# Mutating a minibinder against a DUF3168 domain-containing protein

Target, a DUF3168 domain-containing protein: MKSDGAIKTDVYRYINESGFMNNVNGKLSKTMRPHNSHKEDVVISILANEGTQLQTAIINVNIYIQDQDVDGQFEENTIRVDEICKLAWNLLETFRTSEYAAHAIEQRVYATSTGEHVINNQVEYKLIND

Starting binder, 69 residues: SDEERREALLSAINFLAQKLAPFLGKGEPTPEEMEIIKEKVSVSRGVLERNGLTVEEMIELVRERIRSQ

Predicted structure:
Amino acid sequence: MKSDGAIKTDVYRYINESGFMNNVNGKLSKTMRPHNSHKEDVVISILANEGTQLQTAIINVNIYIQDQDVDGQFEENTIRVDEICKLAWNLLETFRTSEYAAHAIEQRVYATSTGEHVINNQVEYKLIND
Amino acid sequence: SDEERREALLSAINFLAQKLAPFLGKGEPTPEEMEIIKEKVSVSRGVLERNGLTVEEMIELVRERIRSQ
């Protein structure tokens, strides 16, 4: 069995090794976003971790995109959001090592109260080795 | 730093070699396969830009990495 921290480390390593973080201006984190950040941070969290023999977890990979000012009104930066959505899906669609297999289940975009939109990628992680 | 940039480049090349071996390790890809290859390379677009590399140059670096295995 793997702990939540170990699963997040596997996903962190995968994202970091791909060079994906060079597409954004923020930081990759396994715990929490840097305090008061307005950057395009990427945050890994565990939504669910089933402790059966075939350990399966649902991981969130959240990417923050700043809203844009359009005629005095802040709204979704649809061009940037769409761009990063495509890159993130290409990265997360399917990946594996000798220890685990993972794939993206769903991608959604939603507004925050802080003038941003979040690209939420839900990833299913399955432990291969017992 | 230049060292961090170079390490990110090497890491991305190794990453893509693993992802693209099924397409690039077995002869010439079809046009459809080439579009998939280019799409997968786009995940590392920021690395390409920092290093002044085209997608085609990155594909060749990845091919060299695959062949060296």

The site on the target is mostly helical. One stretch runs from Y14 to N23 and includes the loop residue G19. Another supplies R80, E83, L87, N90 and L91, followed by T94 and F95 on a strand.

The binder meets this surface with S11, F15 and K19 on helix 1, and with V43 through V47 and R50 on helix 2. Each trial mutates the best design so far, called the template. All structures and binding outcomes are computed, not measured.

## Trial 1: V43D

Carrying V43D, the binder probably binds far more weakly than the template. Binder V43 rests against target N90 and L91, while its backbone hydrogen-bonds to target N23. With aspartate, no reliable binding pose emerges, plausibly because burying a carboxylate beside leucine costs it its surrounding water.

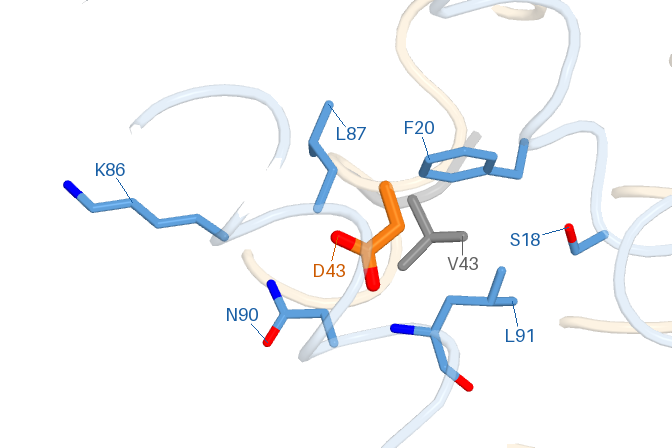
V43D overlaid on the template's pose, with the old side chain gray, the new one orange, and target residues including F20, N90 and L91 blue. Only one of the repeated predictions is pictured each time, with dashes for its possible hydrogen bonds; only those that persist from model to model count as bonds in the text.

## Trial 2: R50Y

The R50Y variant's predicted affinity decreases. On helix 2, R50 hydrogen-bonds to target N22, whereas tyrosine only grazes it. A long, flexible donor appears to reach this amide better than a rigid ring does.

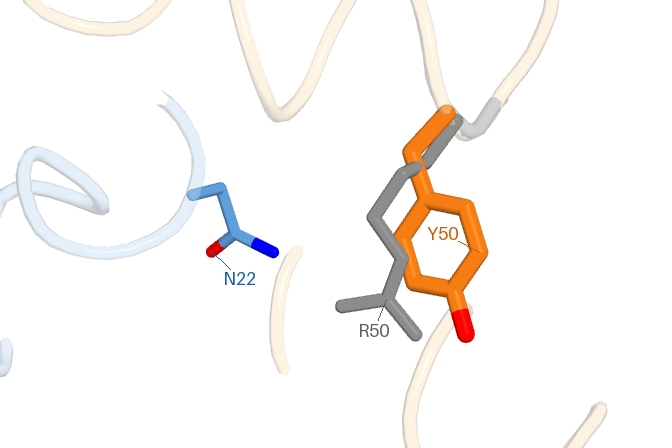
R50Y beside target N22.

## Trial 3: R5L+V43D+G46S

Judged against the template, R5L+V43D+G46S confers greatly diminished predicted binding. Binder R5, on helix 1, has no lasting target contact, while the backbones of V43 and G46 both bond to target N23. The variant cannot be placed reliably. V43D alone has the same effect, so little can be learned about the other two mutations.

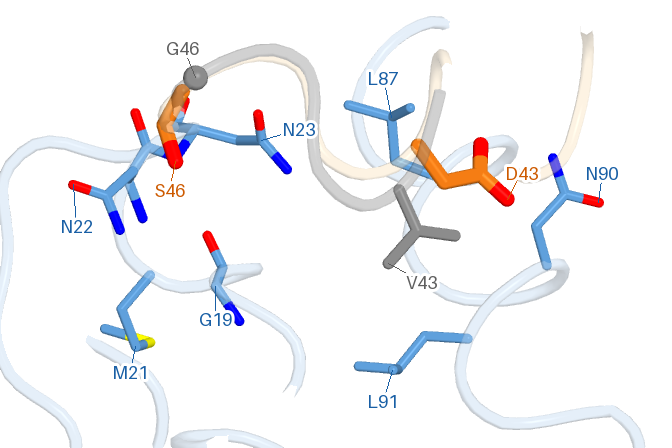
V43D and G46S overlaid on the template's pose, near target N22, N23, N90 and L91.

## Trial 4: F15M

Under F15M, computed affinity goes down sharply. The F15 ring on helix 1 lies against target Y14, E17 and S18, and methionine leaves the pose uncertain. Both side chains are hydrophobic, which suggests that the flat, rigid shape of the ring matters too.

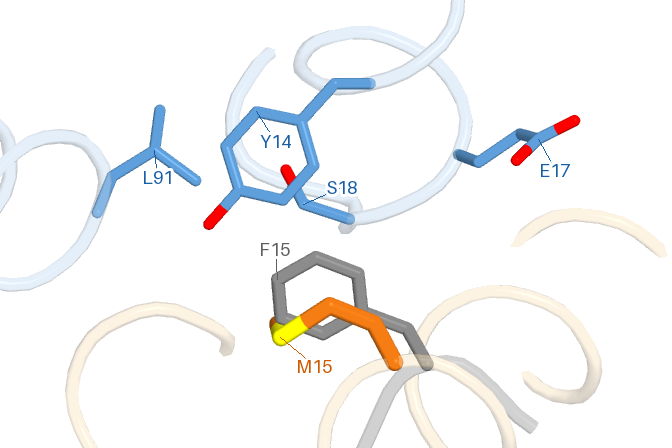
F15M with target Y14, E17, S18 and L91.

## Trial 5: A8Y+F15Y+V43I

With A8Y+F15Y+V43I, the binder is expected to be much weaker than the template. On helix 1, A8 only brushes target N22, while Y8 hydrogen-bonds to N16 and touches N16, G19 and N22. Binder Y15 gains a hydrogen bond to target Y14 and gives up packing against E17, and binder I43 keeps the valine's contacts.

Elsewhere, binder S11 settles against target E17, and binder K40 and the E39 backbone bond to target N90. However, the hydrogen bonds from binder K19 to target Y14 and from binder S44 to target S18 disappear. New contacts do not guarantee improvement, and no single mutation can be blamed here.

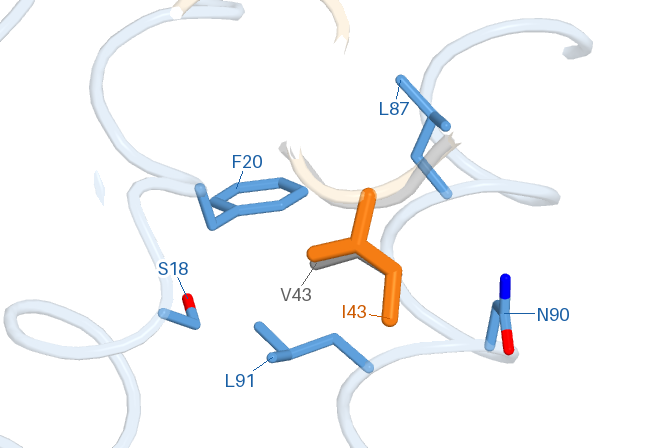
V43I with target S18, F20, L87, N90 and L91.

## Trial 6: S44P

The S44P variant's modelled affinity increases, and it becomes the template. On helix 2, serine's hydrogen bond to the target S18 backbone gives way to proline packing against G19. Glycine leaves the target's main chain exposed, which may suit a compact ring.

The neighbours adjust as well. Binder S42 gains a hydrogen bond to target N90 and binder V43 reaches target F20, although binder V47 loses touch with G19. Proline restricts the backbone and may seat this stretch more favorably.

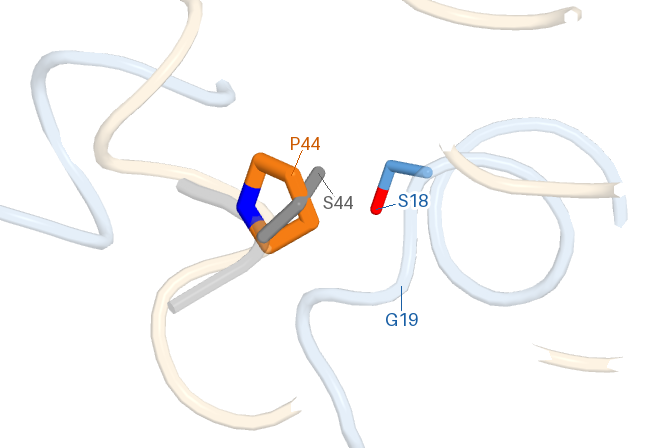
S44P beside target S18 and G19.

## Trial 7: F15Q

Relative to the new template, F15Q greatly diminishes predicted binding. In place of the ring's packing against target Y14, E17 and S18, there is no dependable pose. Glutamine is flexible like methionine and polar besides, so it is probably a poor substitute for an aromatic face.

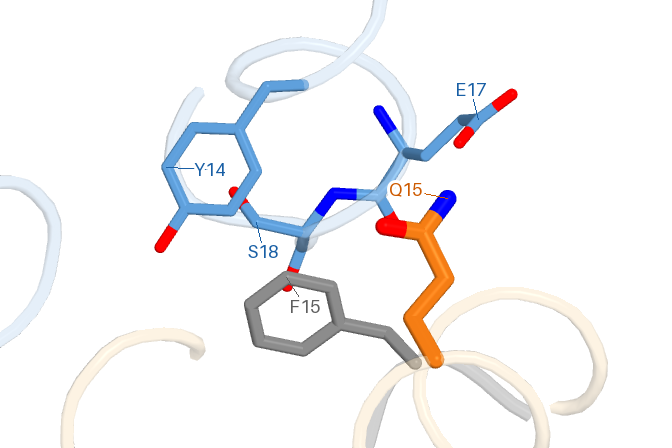
F15Q overlaid on the template's pose, with target Y14, E17 and S18.

## Trial 8: F15Y

Under F15Y, predicted affinity goes up, and the mutation joins S44P in the template. Tyrosine still lies against target Y14 and S18, and trades packing against E17 for a hydrogen bond to Y14. Keeping the ring while adding a hydroxyl is the likely advantage. The loss in trial 5 therefore seems to reflect the accompanying mutations or the earlier template.

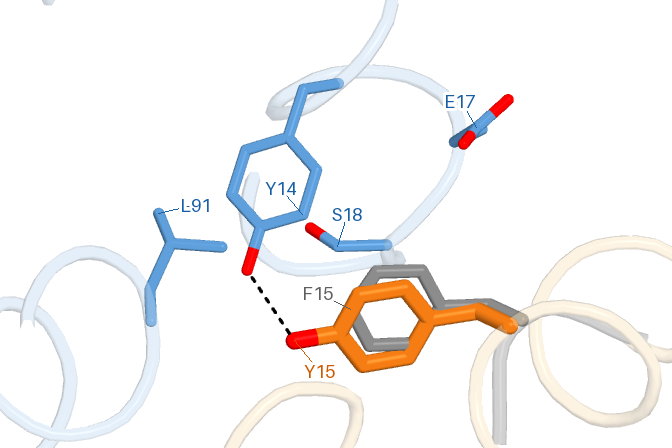
F15Y with target Y14, E17, S18 and L91.

## Trial 9: G46V

Carrying G46V, the binder is predicted to be weaker than the template. Glycine's backbone hydrogen bond to target N23 is replaced by valine packing against N22. Binder S11, Y15 and S42 also lose their hydrogen bonds to target E17, Y14 and N90, respectively, though S11 now leans on E17. Added bulk on helix 2 apparently shifts both helices on the target.

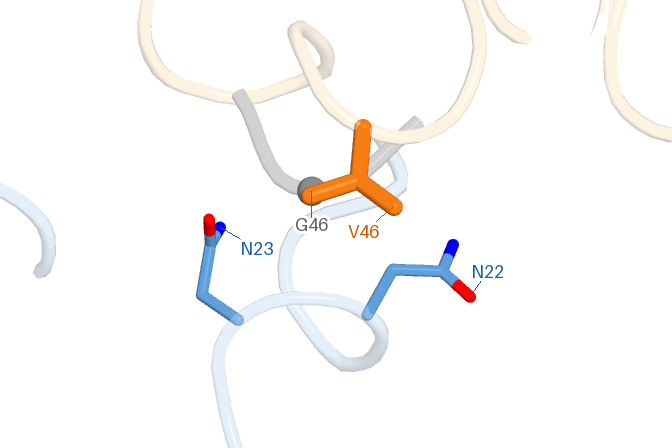
G46V beside target N22 and N23.

## Trial 10: K19Q

The K19Q variant's computed affinity decreases steeply. In the template, K19 on helix 1 lies along target Y14 and hydrogen-bonds to the backbone of target T94. Glutamine yields no trustworthy pose. Being shorter and uncharged, it may be unable to bridge the target's helix and strand.

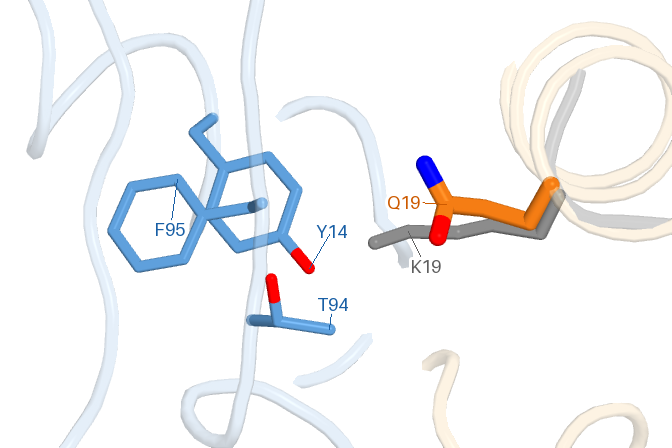
K19Q overlaid on the template's pose, with target Y14, T94 and F95.

## Trial 11: Y15F+K26P+R45A

Judged against the template, Y15F+K26P+R45A confers much poorer modelled binding, and the pose is unresolved. Y15F removes the hydroxyl that appears to bond to target Y14. Binder K26 sits in a loop without steady target contact. R45A removes a salt bridge from helix 2 to target E83, along with a possible repulsion from target R80. Trial 8 suggests that the reversion costs something, but the three effects cannot be separated.

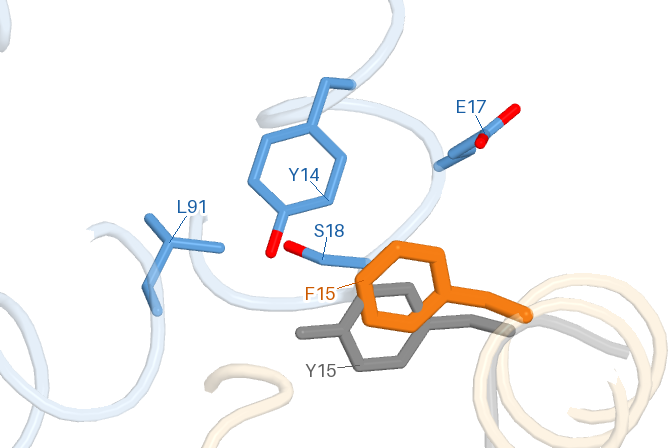
Y15F overlaid on the template's pose, with target Y14, E17, S18 and L91.

## Trial 12: P44I

Under P44I, expected affinity falls a long way. Binder P44 fits against target G19, whereas the isoleucine variant finds no convincing placement. Hydrophobicity alone seems insufficient, and proline's compactness or backbone constraint may be what counts.

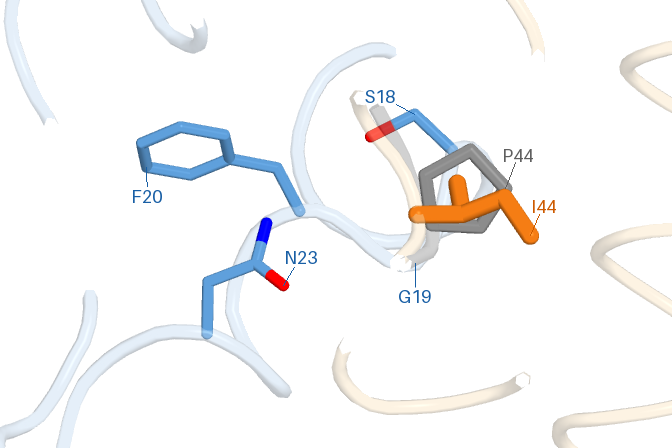
P44I overlaid on the template's pose, with target S18, G19, F20 and N23.

## Trial 13: L10E+M34Q+E39A

Carrying L10E+M34Q+E39A, the binder is predicted to be stronger, and all three mutations enter the template. Position 10 on helix 1 and position 34 on helix 2 make no persistent target contact before or after. On helix 2, E39 touches target N90 and bonds to it through the binder backbone, while A39 hardly reaches it. These contacts do not explain the gain, and no one mutation can take the credit.

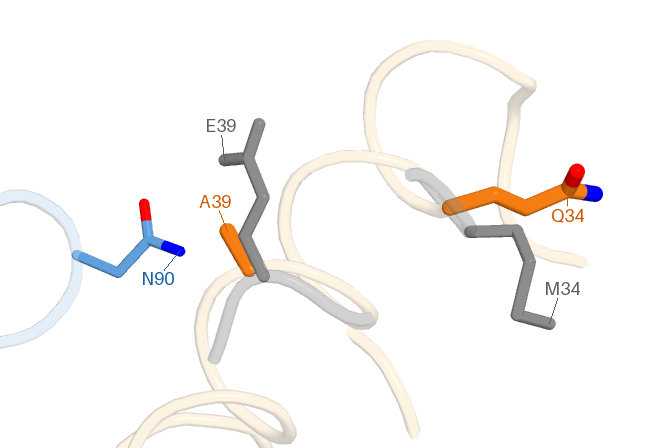
E39A and M34Q, with target N90.

## Trial 14: V47L

The V47L variant's predicted affinity drops sharply. In this template, V47 on helix 2 touches both target G19 and N22, but leucine keeps only N22. Valine branches closer to the backbone and presumably fits this surface better than the longer side chain.

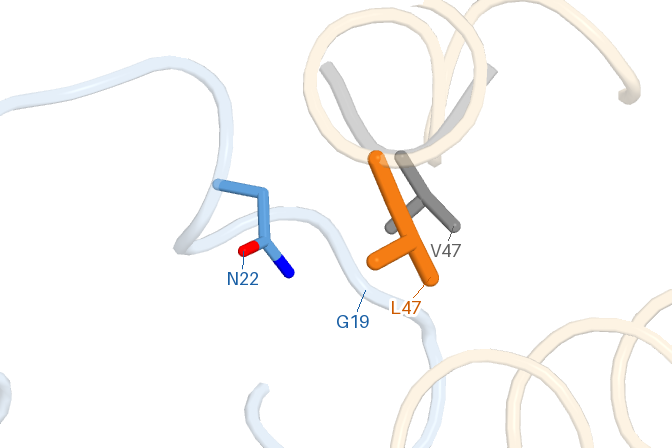
V47L beside target G19 and N22.

## Trial 15: V43D

Against the current template, V43D greatly diminishes computed binding. Binder V43 now nestles against target F20 as well as N90 and L91, with its backbone still bonded to N23. Aspartate again gives no credible pose, consistent with a largely nonpolar patch that disfavors charge.

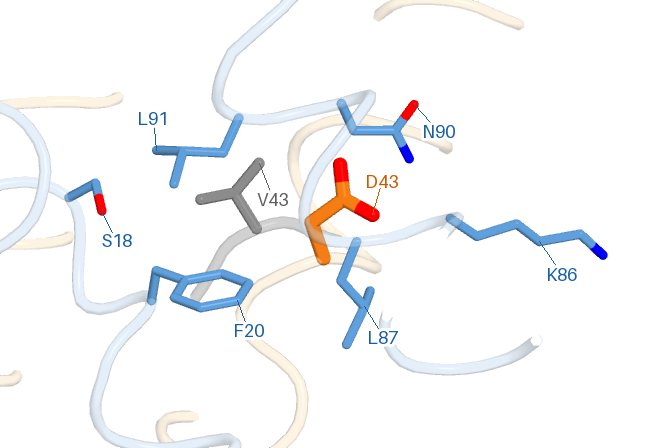
V43D overlaid on the template's pose, near target F20, L87, N90 and L91.

## Trial 16: P44Y

Under P44Y, modelled affinity goes down steeply. Proline's close fit against target G19 gives way to an uncertain pose. Tyrosine, like isoleucine, adds bulk and releases the backbone constraint, and either change could be responsible.

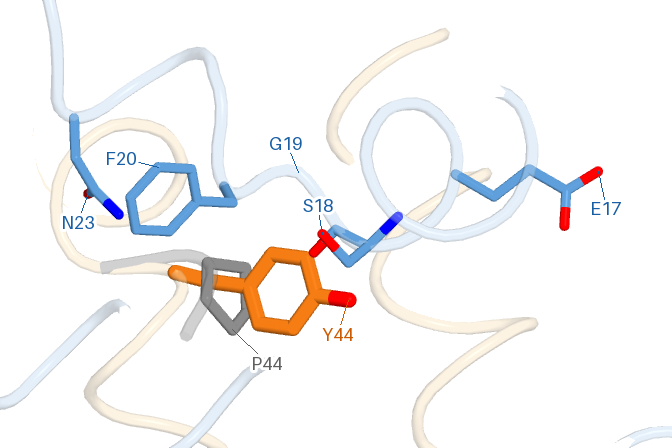
P44Y overlaid on the template's pose, near target S18, G19, F20 and N23.

## Trial 17: A12G

With A12G, the binder is expected to be far weaker than the template. Binder A12 makes only glancing contact with target E17 and S18, and glycine just brushes E17. So small a change in contacts hardly explains the loss. Glycine's flexibility may destabilize helix 1, which carries Y15 and K19.

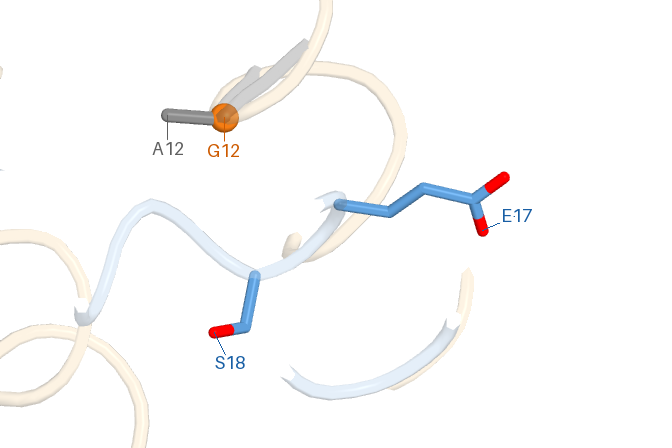
A12G beside target E17 and S18.

## Trial 18: Y15L

The Y15L variant's computed affinity decreases greatly. Binder Y15 contacts target Y14 and S18 and hydrogen-bonds to Y14. With leucine, the binder adopts a different pose in which this position has no stable target contact. As with methionine and glutamine, the missing aromatic ring is the likely cause.

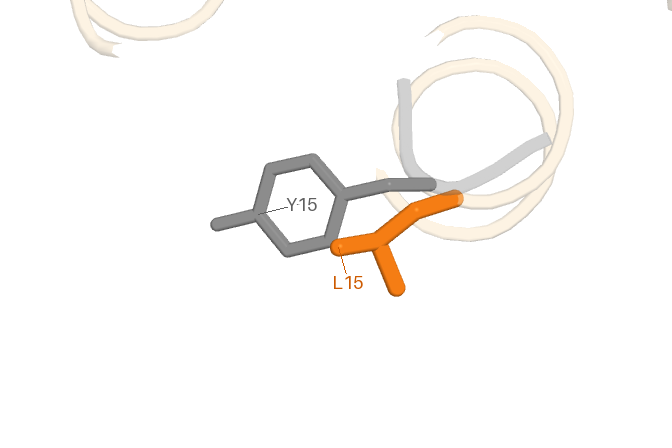
Y15L with the template overlaid on the variant's pose, where no target residue is near enough to draw.

## Trial 19: S42Y

Judged against the template, S42Y confers much weaker predicted binding. On helix 2, serine hydrogen-bonds to target N90, whereas tyrosine merely skims L87. The binder's R45 backbone gains a bond to target N23 and its R50 packs against N22, but binder V47 leaves G19. Tyrosine probably holds its hydroxyl too far out to replace serine's, and its bulk may displace the helix.

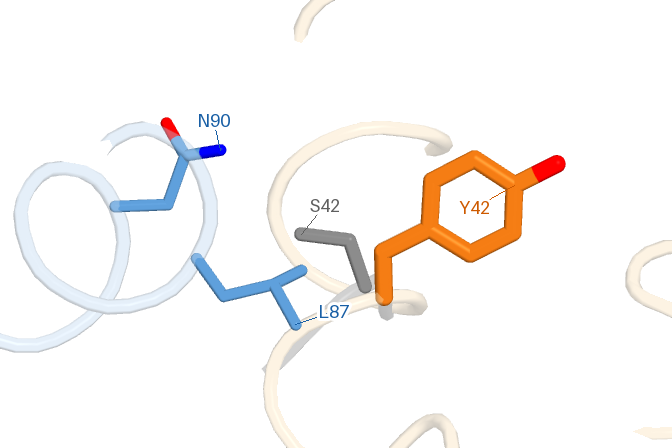
S42Y beside target L87 and N90.

## The final design: L10E+F15Y+M34Q+E39A+S44P

The best design is the template from trial 13: SDEERREALESAINYLAQKLAPFLGKGEPTPEEQEIIKAKVSVPRGVLERNGLTVEEMIELVRERIRSQ

It combines the mutations of trials 6, 8 and 13. Its predicted binding is far better than that of the starting design, and its interface is modelled with confidence.

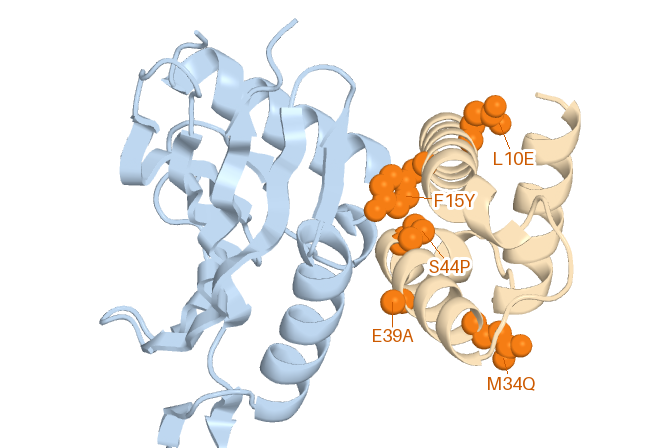
The final complex, with the target pale blue, the binder pale orange, and side chains that differ from the start as orange spheres.

## What this target wants from a binder

On binder helix 1, the predictions favor an aromatic ring at position 15, preferably tyrosine, which both packs against and hydrogen-bonds to target Y14. They also favor lysine at 19, spanning target Y14 and the T94 backbone, and alanine over glycine at 12. Binder S11 bonds to the target E17 backbone, but its importance is untested.

On helix 2, they favor a run of small or compact residues: serine at 42 for target N90, valine at 43 for F20 and L91, proline at 44 for G19, glycine at 46 for the backbone bond to N23, and valine at 47 for G19 and N22. Binder R50 adds a hydrogen bond to target N22. Binder R45 pairs with target E83, although its contribution is never isolated.

The predictions argue against a negative charge at binder position 43, a nonaromatic residue at 15, glutamine at 19, tyrosine at 50, and extra bulk at 42, 44, 46 or 47. Overall, they favor a binder that lays an aromatic ring beside target Y14 and presents a low, close-fitting surface around target G19 and N23.